Editing a nanobody against TsaE

The surface covered by the nanobody in this study lay where a helix of TsaE, a gammaproteobacterial protein of tRNA threonylcarbamoyladenosine biosynthesis, met neighbouring strands and loops. Nothing here was measured; every structure and every effect on binding was predicted.

Target sequence: MKKYLPSTEATEQFGAALWTLLPEKGVIFLQGDLGMGKTTLVRGFLRASGFKGAVKSPTFTLVEEYTLGERKIFHFDLYRLNDPEELEWIGIRDYFEQNCLCFIEWAERGTGFLPQPELIISLTAEGLGRNIRFNTVSHD

Starting nanobody sequence: EVQLVESGGGLVQAGGSLRLSCVASGIKDNIYSVAWYRQPPGNERDWVATIFNFGPKYADSVKGRFTVSRDNAKNTLYLQMNSLEPEDTATYYCWDVLNDIWGQGTLVTVSS

Folding the sequences together gives this model.
Amino acid sequence: MKKYLPSTEATEQFGAALWTLLPEKGVIFLQGDLGMGKTTLVRGFLRASGFKGAVKSPTFTLVEEYTLGERKIFHFDLYRLNDPEELEWIGIRDYFEQNCLCFIEWAERGTGFLPQPELIISLTAEGLGRNIRFNTVSHD
Amino acid sequence: EVQLVESGGGLVQAGGSLRLSCVASGIKDNIYSVAWYRQPPGNERDWVATIFNFGPKYADSVKGRFTVSRDNAKNTLYLQMNSLEPEDTATYYCWDVLNDIWGQGTLVTVSS
């Protein structure tokens, strides 16, 4: 499944639409090069959920946590990860055991230490905009 | 071109049931990401239910009364509405979320 997003505003609005689509719990991989709009997508999702606070890129913090009542949303960025084993040291498995939805940018940096995702979302450049693509983790 | 056509609306007494259908055409693959919305008279469209690869989700106002299902062989999405209340009166739309395509709607009227 593929859709064209002509602007940053369109990317954020599509992220808002994901609030109705994505599961309440699980792991979502966000793929795409720097600047493709991965964090913008998550911002849109969080805005639609009713979250009122600042939405920050987790590139330097590794993880940002958002609380929505009894649910948690974790947003990871593994771009700066030097060794996948660092994920063990931070106890990343404890995050996945919670009642939470996790967005993970640059998941390939954590190979061997991440669970199988529910969905892989890819953003690629096309002209002045972006293409977004969904890949389900099933053998359909 | 992708098109969505809703059907099954009508007049029903409170406590009754209706089954709505949303048939997709012009899609090479099956329906993947479709939501039901409704627009009560004089109001904005409200989310009702979604079915995607992760199973169904429902608005709180319809949980336990409405059931969404999919028939991939017929490229059709269903909304089974039970225990209908006058507040359920609305035009019901299906929306292909990923393609941003809406059907034309089917009117449901629930009389007291």
């Amino acid at each position: 499944m593929k859709k064209y997003l002509p602007s940053t505003e369109a990317t954020e609005q599509f992220g808002a639409a994901l609030w109705t689509l994505l599961p309440e719990k699980g792991v979502i991989f966000l793929q795409g090069d720097l600047g493709m709009g991965k964090t913008t997508l998550v911002r849109g999702f969080l805005r639609a959920s009713g979250f009122k606070g600042a939405v920050k890129s987790p590139t330097f913090t590794l993880v940002e946590e958002y609380t929505l009542g009894e649910r948690k949303i974790f947003h990871f960025d593994l771009y700066r990860l030097n060794d996948p084993e660092e994920l063990e040291w931070i106890g990343i498995r404890d995050y996945f055991e919670q009642n939470c939805l996790c967005f993970i940018e640059w998941a390939e940096r954590g190979t061997g230490f991440l669970p199988q995702p529910e969905l892989i979302i890819s953003l690629t450049a096309e002209g002045l905009g972006r293409n977004i693509r969904f890949n389900t983790v099933s053998h359909d | 071109e992708v098109q969505l056509v809703e059907s099954g609306g009508g007049l029903v007494q409170a406590g009754g049931s209706l089954r709505l259908s949303c048939v997709a055409s012009g899609i090479k693959d099956n329906i993947y990401s479709v939501a039901w919305y409704r627009q009560p008279p004089g109001n904005e469209r409200d989310w009702v239910a979604t079915i995607f690869n992760f199973g169904p989700k429902y608005a709180d106002s319809v949980k336990g009364r409405f059931t969404v299902s999919r028939d991939n062989a017929k490229n059709t999405l269903y909304l089974q509405m039970n225990s209908l209340e006058p507040e359920d009166t609305a035009t019901y739309y299906c929306w292909d979320v990923l393609n941003d395509i809406w059907g034309q709607g089917t009117l449901v009227t629930v009389s007291s």

Residue numbers ran sequentially along each chain, without an antibody numbering scheme. Each variant was made from, and compared with, the best design up to that point, called the working design.

The starting nanobody had no reliable placement on TsaE, so its residues had no assignable contacts. The first variant changed Phe52 to Val and Lys57 to Tyr in CDR2, the second of the binding loops. These edits seemed to leave predicted affinity lower. The variant could not be placed reliably either, so no contact explained the loss.

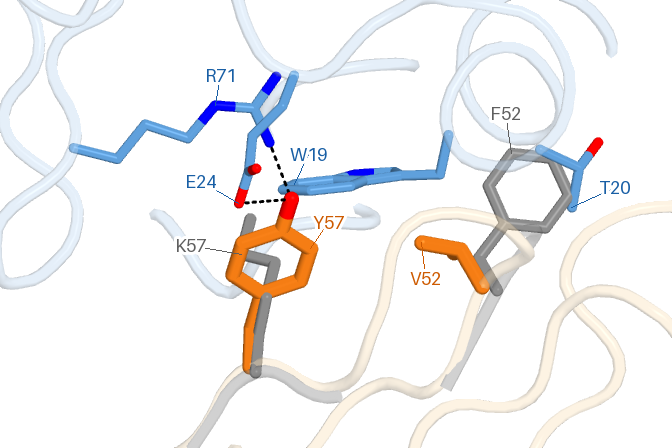
Binder edits Lys57 to Tyr and Phe52 to Val are overlaid near target Trp19, Thr20, Glu24 and Arg71, with old side chains gray, new ones orange and target residues blue. Throughout, dashed lines are the polar contacts of just the one model drawn; only those that persist from model to model count as bonds in the text.

The second variant, again made from the start, combined Tyr32 to Val in CDR1, Lys57 to Leu in CDR2, and Val97 to Leu and Asn99 to Gln in CDR3. It was predicted to underperform the working design. Its position remained uncertain, and so did the cause.

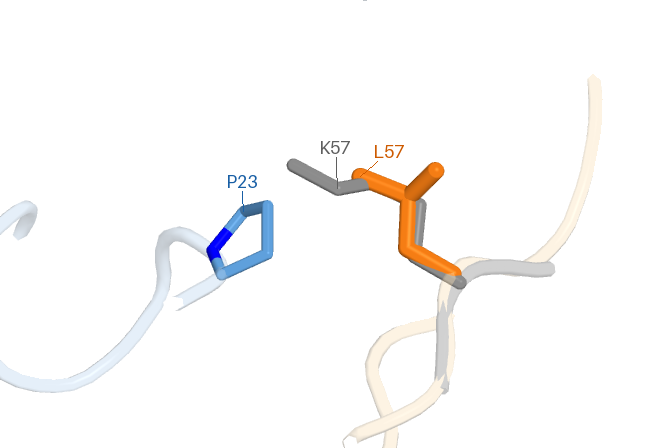
Binder Lys57 to Leu is overlaid near target Pro23.

Next came Asn53 to Ser, Phe54 to Asn and Lys57 to Met in CDR2, with Val97 to Thr in CDR3. Together they made an affinity-reducing change in the model. No dependable complex emerged to show why.

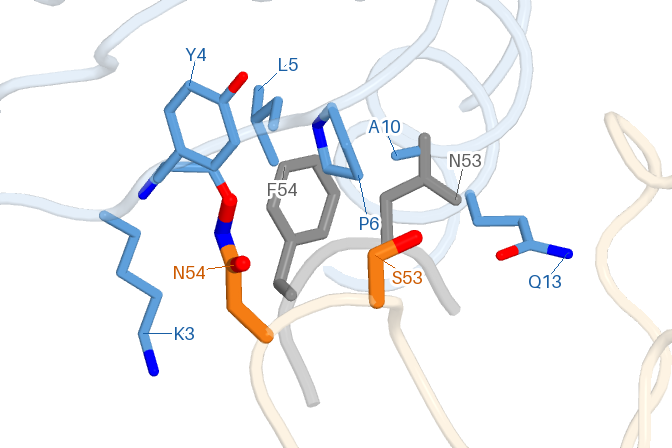
Binder Phe54 to Asn and Asn53 to Ser are overlaid near target Lys3, Tyr4, Leu5 and Pro6.

With Phe54 to Arg in CDR2 and Leu98 to Pro in CDR3, computed binding came out weaker than for the working design. The variant had no settled placement to interpret, and the starting sequence was kept.

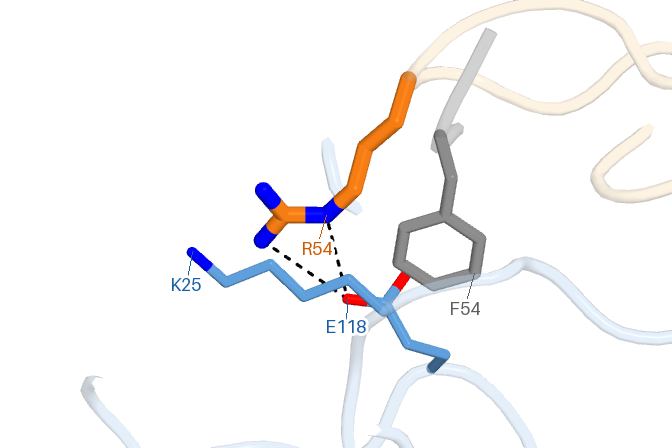
Binder Phe54 to Arg is overlaid near target Lys25 and Glu118.

Ile31 to Asp in CDR1 and Gly55 to Ile in CDR2, when placed in the working design, shifted predicted binding favorably, and both were carried forward. The nanobody now had a credible position, with Asp31 grazing target Met1, Phe134 and Thr136, while Ile55 made no consistent contact. Aspartate may have suited the polar groups around Thr136, or losing a flexible glycine may have steadied CDR2; the two effects could not be separated.

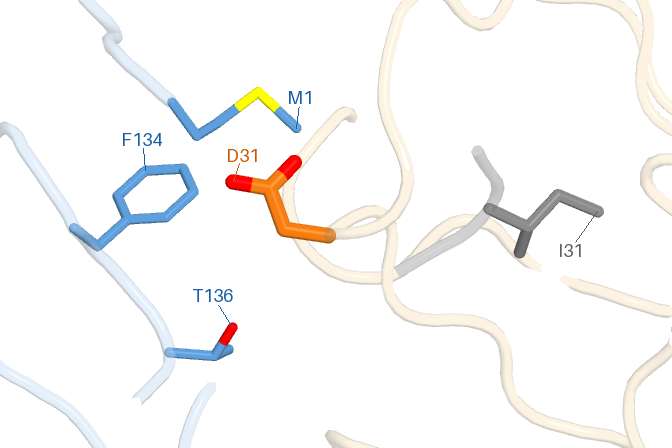
Binder Ile31 to Asp is overlaid near target Met1, Phe134 and Thr136.

The sixth variant changed Asp29 to Gly, Phe52 to Tyr, Asn53 to Ser and Val97 to Ala. Asp29, in CDR1, had brushed target Met1, and Phe52 had rested against target Leu21, Leu22, Pro23, Glu118 and Thr136. Asn53 had hydrogen-bonded to the backbone of target Val137, and Val97 had covered target Ala17 and Leu21. The prediction was greatly reduced binding. The defined placement disappeared, perhaps because a hydroxyl entered a largely nonpolar patch while alanine covered less of the helix.

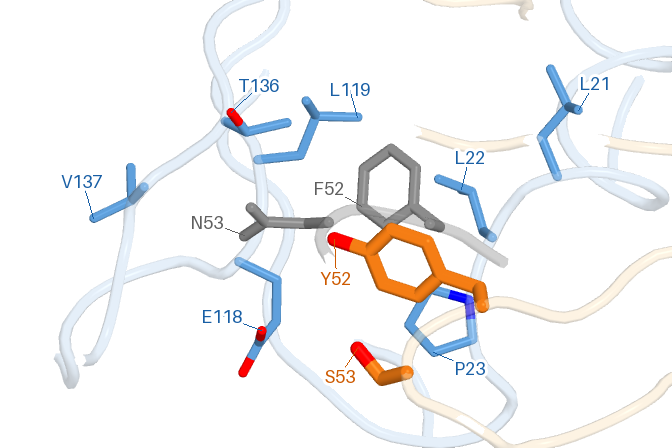
Binder Phe52 to Tyr and Asn53 to Ser appear with target Leu21, Pro23, Glu118, Thr136 and Val137.

Lys57 to Leu was then paired with Leu98 to Phe. Lys57 had hydrogen-bonded to the backbone of target Trp19, Thr20 and Leu22, and Leu98 had nestled against target Phe14, Leu21 and Phe134. Modelled affinity appeared to end up lower. The variant could not be positioned with confidence. A leucine side chain cannot donate hydrogen bonds, and phenylalanine may have been too bulky, so either edit could have been responsible.

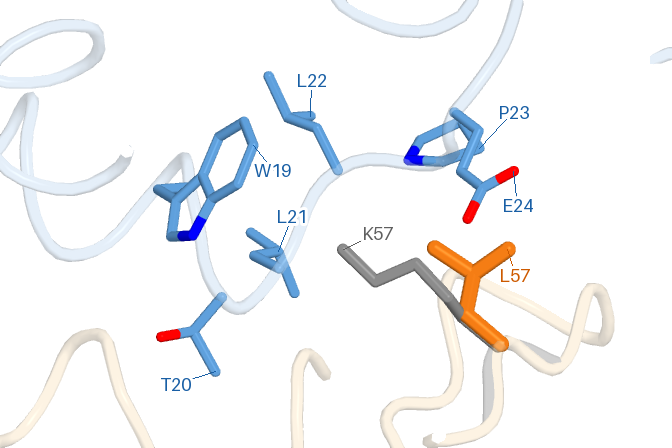
Binder Lys57 to Leu is overlaid beside target Trp19 through Glu24.

The eighth variant carried Tyr32 to Leu, Phe52 to Asn, Lys57 to Glu and Val97 to Ile. Tyr32 had lacked a regular partner, whereas Phe52 and Val97 had both met target Leu21 and Lys57 had bonded to the adjacent backbone. In the prediction, this set fell far short of the working design. No reliable complex remained. Asparagine probably gave up nonpolar packing, and glutamate would have faced backbone oxygens with a negative charge.

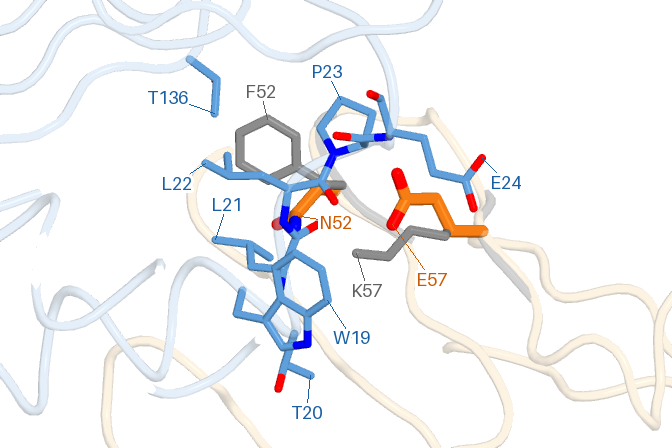
Binder Phe52 to Asn and Lys57 to Glu are overlaid beside target Trp19 through Glu24 and Thr136.

Lys57 to Arg and Leu98 to Phe again replaced the lysine at the end of the target helix and the leucine against target Phe14, Leu21 and Phe134. The pair was computed to reduce affinity. Placement again became uncertain. Because arginine preserves both positive charge and hydrogen-bond donors, suspicion fell on Phe98, although it was never tested alone.

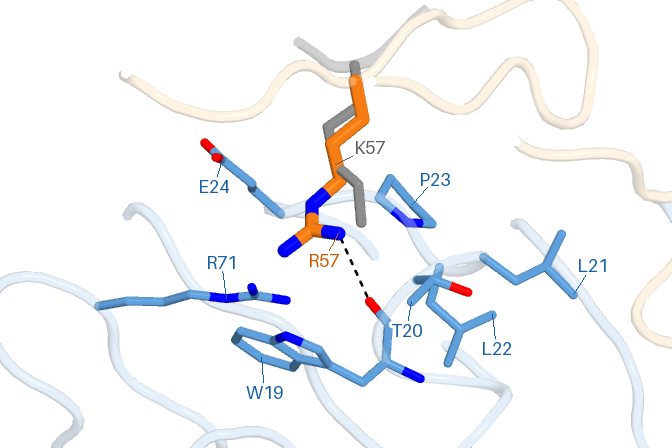
Binder Lys57 to Arg appears with target Trp19 through Glu24 and Arg71.

The tenth variant combined Ser33 to Gly, Asn53 to Gly, Phe54 to Tyr and Lys57 to Arg. Ser33, in CDR1, had leaned on target Leu21, Asn53 and Lys57 had bonded to target backbone, and Phe54 had had no lasting contact. Predicted binding came out stronger, and all four edits entered the working design.

Arg57 bonded to the backbone of target Thr20 and Leu22 and lay against Leu22 and Pro23. Gly33 only skimmed target Leu21, as Gly53 and Tyr54 did target Thr136. Elsewhere, binder Tyr32 reached target Met1 and Phe52 gained target Leu18 and Phe134, while binder Tyr37 and Thr50 lost hydrogen bonds to target Thr20. The glycines may have made room for Phe52 to settle deeper.

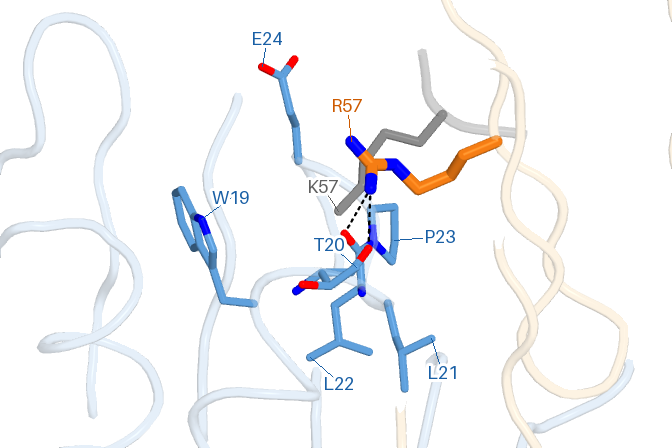
Binder Lys57 to Arg appears with target Trp19 through Glu24.

Asp31 to Phe, Gly53 to His, Ile55 to Asn and Trp95 to Glu followed. By now Asp31 hydrogen-bonded to target Thr136, and Ile55 lay against target Pro23, Glu118 and Thr136. Gly53 and CDR3's Trp95 lightly touched target Thr136 and Thr20, respectively. These edits seemed to lower predicted affinity. Phe31 and Glu95 found no steady partners, His53 and Asn55 made only glancing contacts, and binder Arg57 approached the like-charged target Arg71. Those costs probably outweighed new hydrogen bonds from binder Thr50 and Leu98.

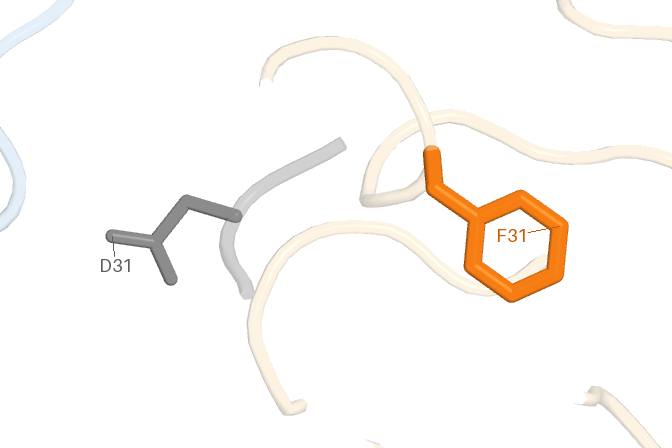
Binder Asp31 to Phe is overlaid, with no target residue close enough to draw.

The twelfth variant changed Phe52 to Tyr and Leu98 to Val. Phe52 had sat among target Leu18, Leu21, Leu22, Leu119, Phe134 and Thr136, with Leu98 sharing Leu21 and Phe134. The edits shifted computed binding sharply for the worse, and no trustworthy placement survived. Both variants containing Tyr52 had thus fared very poorly, suggesting a penalty for burying its hydroxyl, though the shorter valine could also have left a gap.

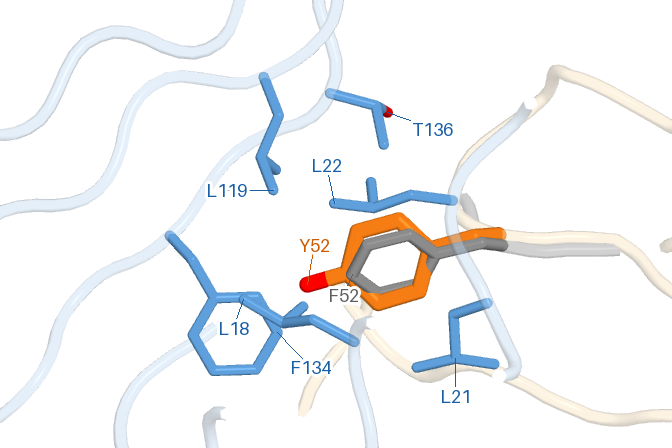
Binder Phe52 to Tyr is overlaid among target Leu18, Leu21, Leu22, Leu119, Phe134 and Thr136.

Asn30 to Asp in CDR1 and Pro56 to Leu in CDR2 altered two residues without persistent target contacts. The prediction was greatly enhanced binding, and both edits were kept. Neither new residue engaged TsaE steadily. However, binder Tyr54 gained a backbone hydrogen bond to target Thr136 and packing against Thr136 and Val137, while Phe52 lost target Leu18 and Leu22. Removing proline may have let CDR2 fit the strand better, but the contacts did not establish which edit mattered.

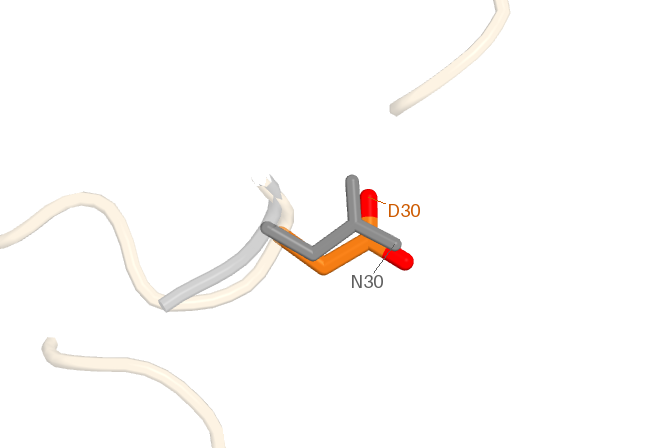
Binder Asn30 to Asp appears with no target residue close enough to draw.

Tyr32 to Leu and Leu98 to Pro replaced the ring on target Met1 and the leucine on target Phe14, Leu21 and Phe134. This variant trailed the working design in predicted binding. Leu32 hardly reached Met1, and Pro98 kept only Leu21, so reduced nonpolar coverage was the likely cost.

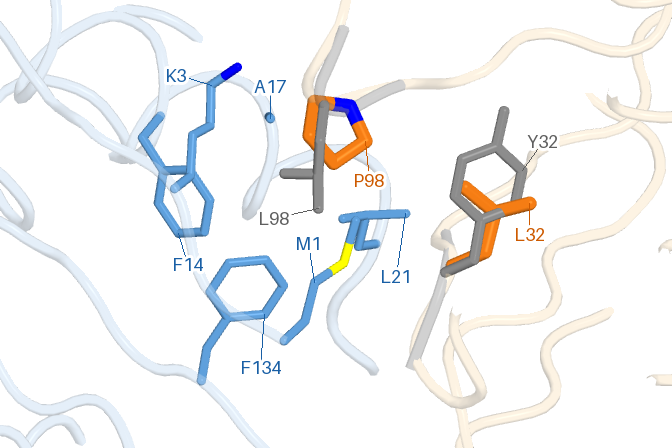
Binder Leu98 to Pro and Tyr32 to Leu appear with target Met1, Phe14, Leu21 and Phe134.

Asp31 to His was combined with Thr50 to Tyr in CDR2. Asp31 had touched target Asn135 and bonded to both the backbone and side chain of Thr136, while Thr50 had rested on target Leu21. The change strongly reduced modelled affinity. Tyr50 added hydrogen bonds to the backbone of target Leu21 and Leu22, but His31 had no stable contact and binder Arg57 lost its bond to target Thr20. The new bonds apparently could not repay those lost.

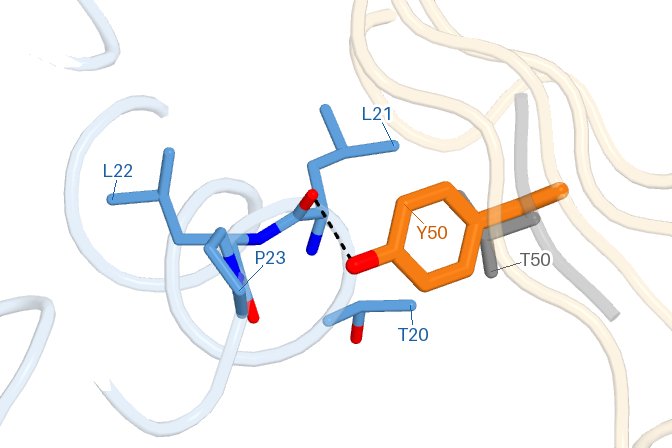
Binder Thr50 to Tyr appears with target Thr20, Leu21, Leu22 and Pro23.

The best design overall was the thirteenth variant, which had a confidently modelled interface and was predicted to bind far better than the start. It carried Asn30 to Asp, Ile31 to Asp, Ser33 to Gly, Asn53 to Gly, Phe54 to Tyr, Gly55 to Ile, Pro56 to Leu and Lys57 to Arg.

Final sequence: EVQLVESGGGLVQAGGSLRLSCVASGIKDDDYGVAWYRQPPGNERDWVATIFGYILRYADSVKGRFTVSRDNAKNTLYLQMNSLEPEDTATYYCWDVLNDIWGQGTLVTVSS

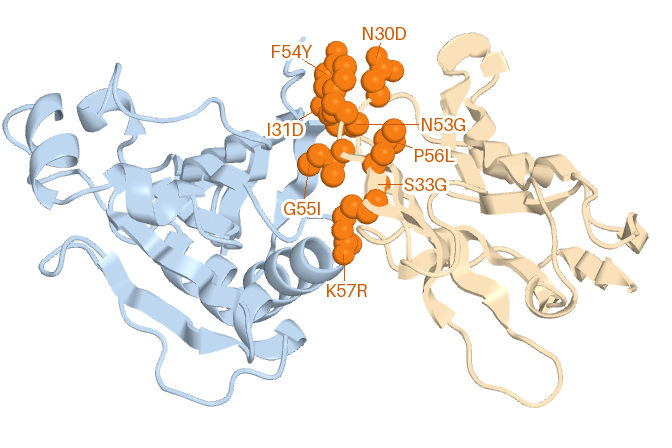
The whole final complex shows the target in pale blue and the binder in pale orange, with side chains that differ from the start as orange spheres.

The predictions favored a nonpolar centre built around target Leu21 and Phe134. Binder Phe52 and Leu98 touched both, supported by Thr50 and Val97 on the helix, Ile55 on target Pro23, and Asp29 and Tyr32 on target Met1. Around that centre they favored hydrogen bonds: Asp31 and the Tyr54 backbone to target Thr136, a long positive side chain at binder position 57 to the backbone at the helix end, and Asn99 to target Lys3. Loop shape seemed to matter too, since glycines at 33 and 53, Asp30 and Leu56 accompanied gains with little direct contact.

The predictions disfavored variants with polar or smaller residues at binder position 52, a larger or shorter side chain at 98, neutral or acidic residues at 57, or rings at 31 and 50. Because every variant combined edits, these preferences remained inferences about individual positions.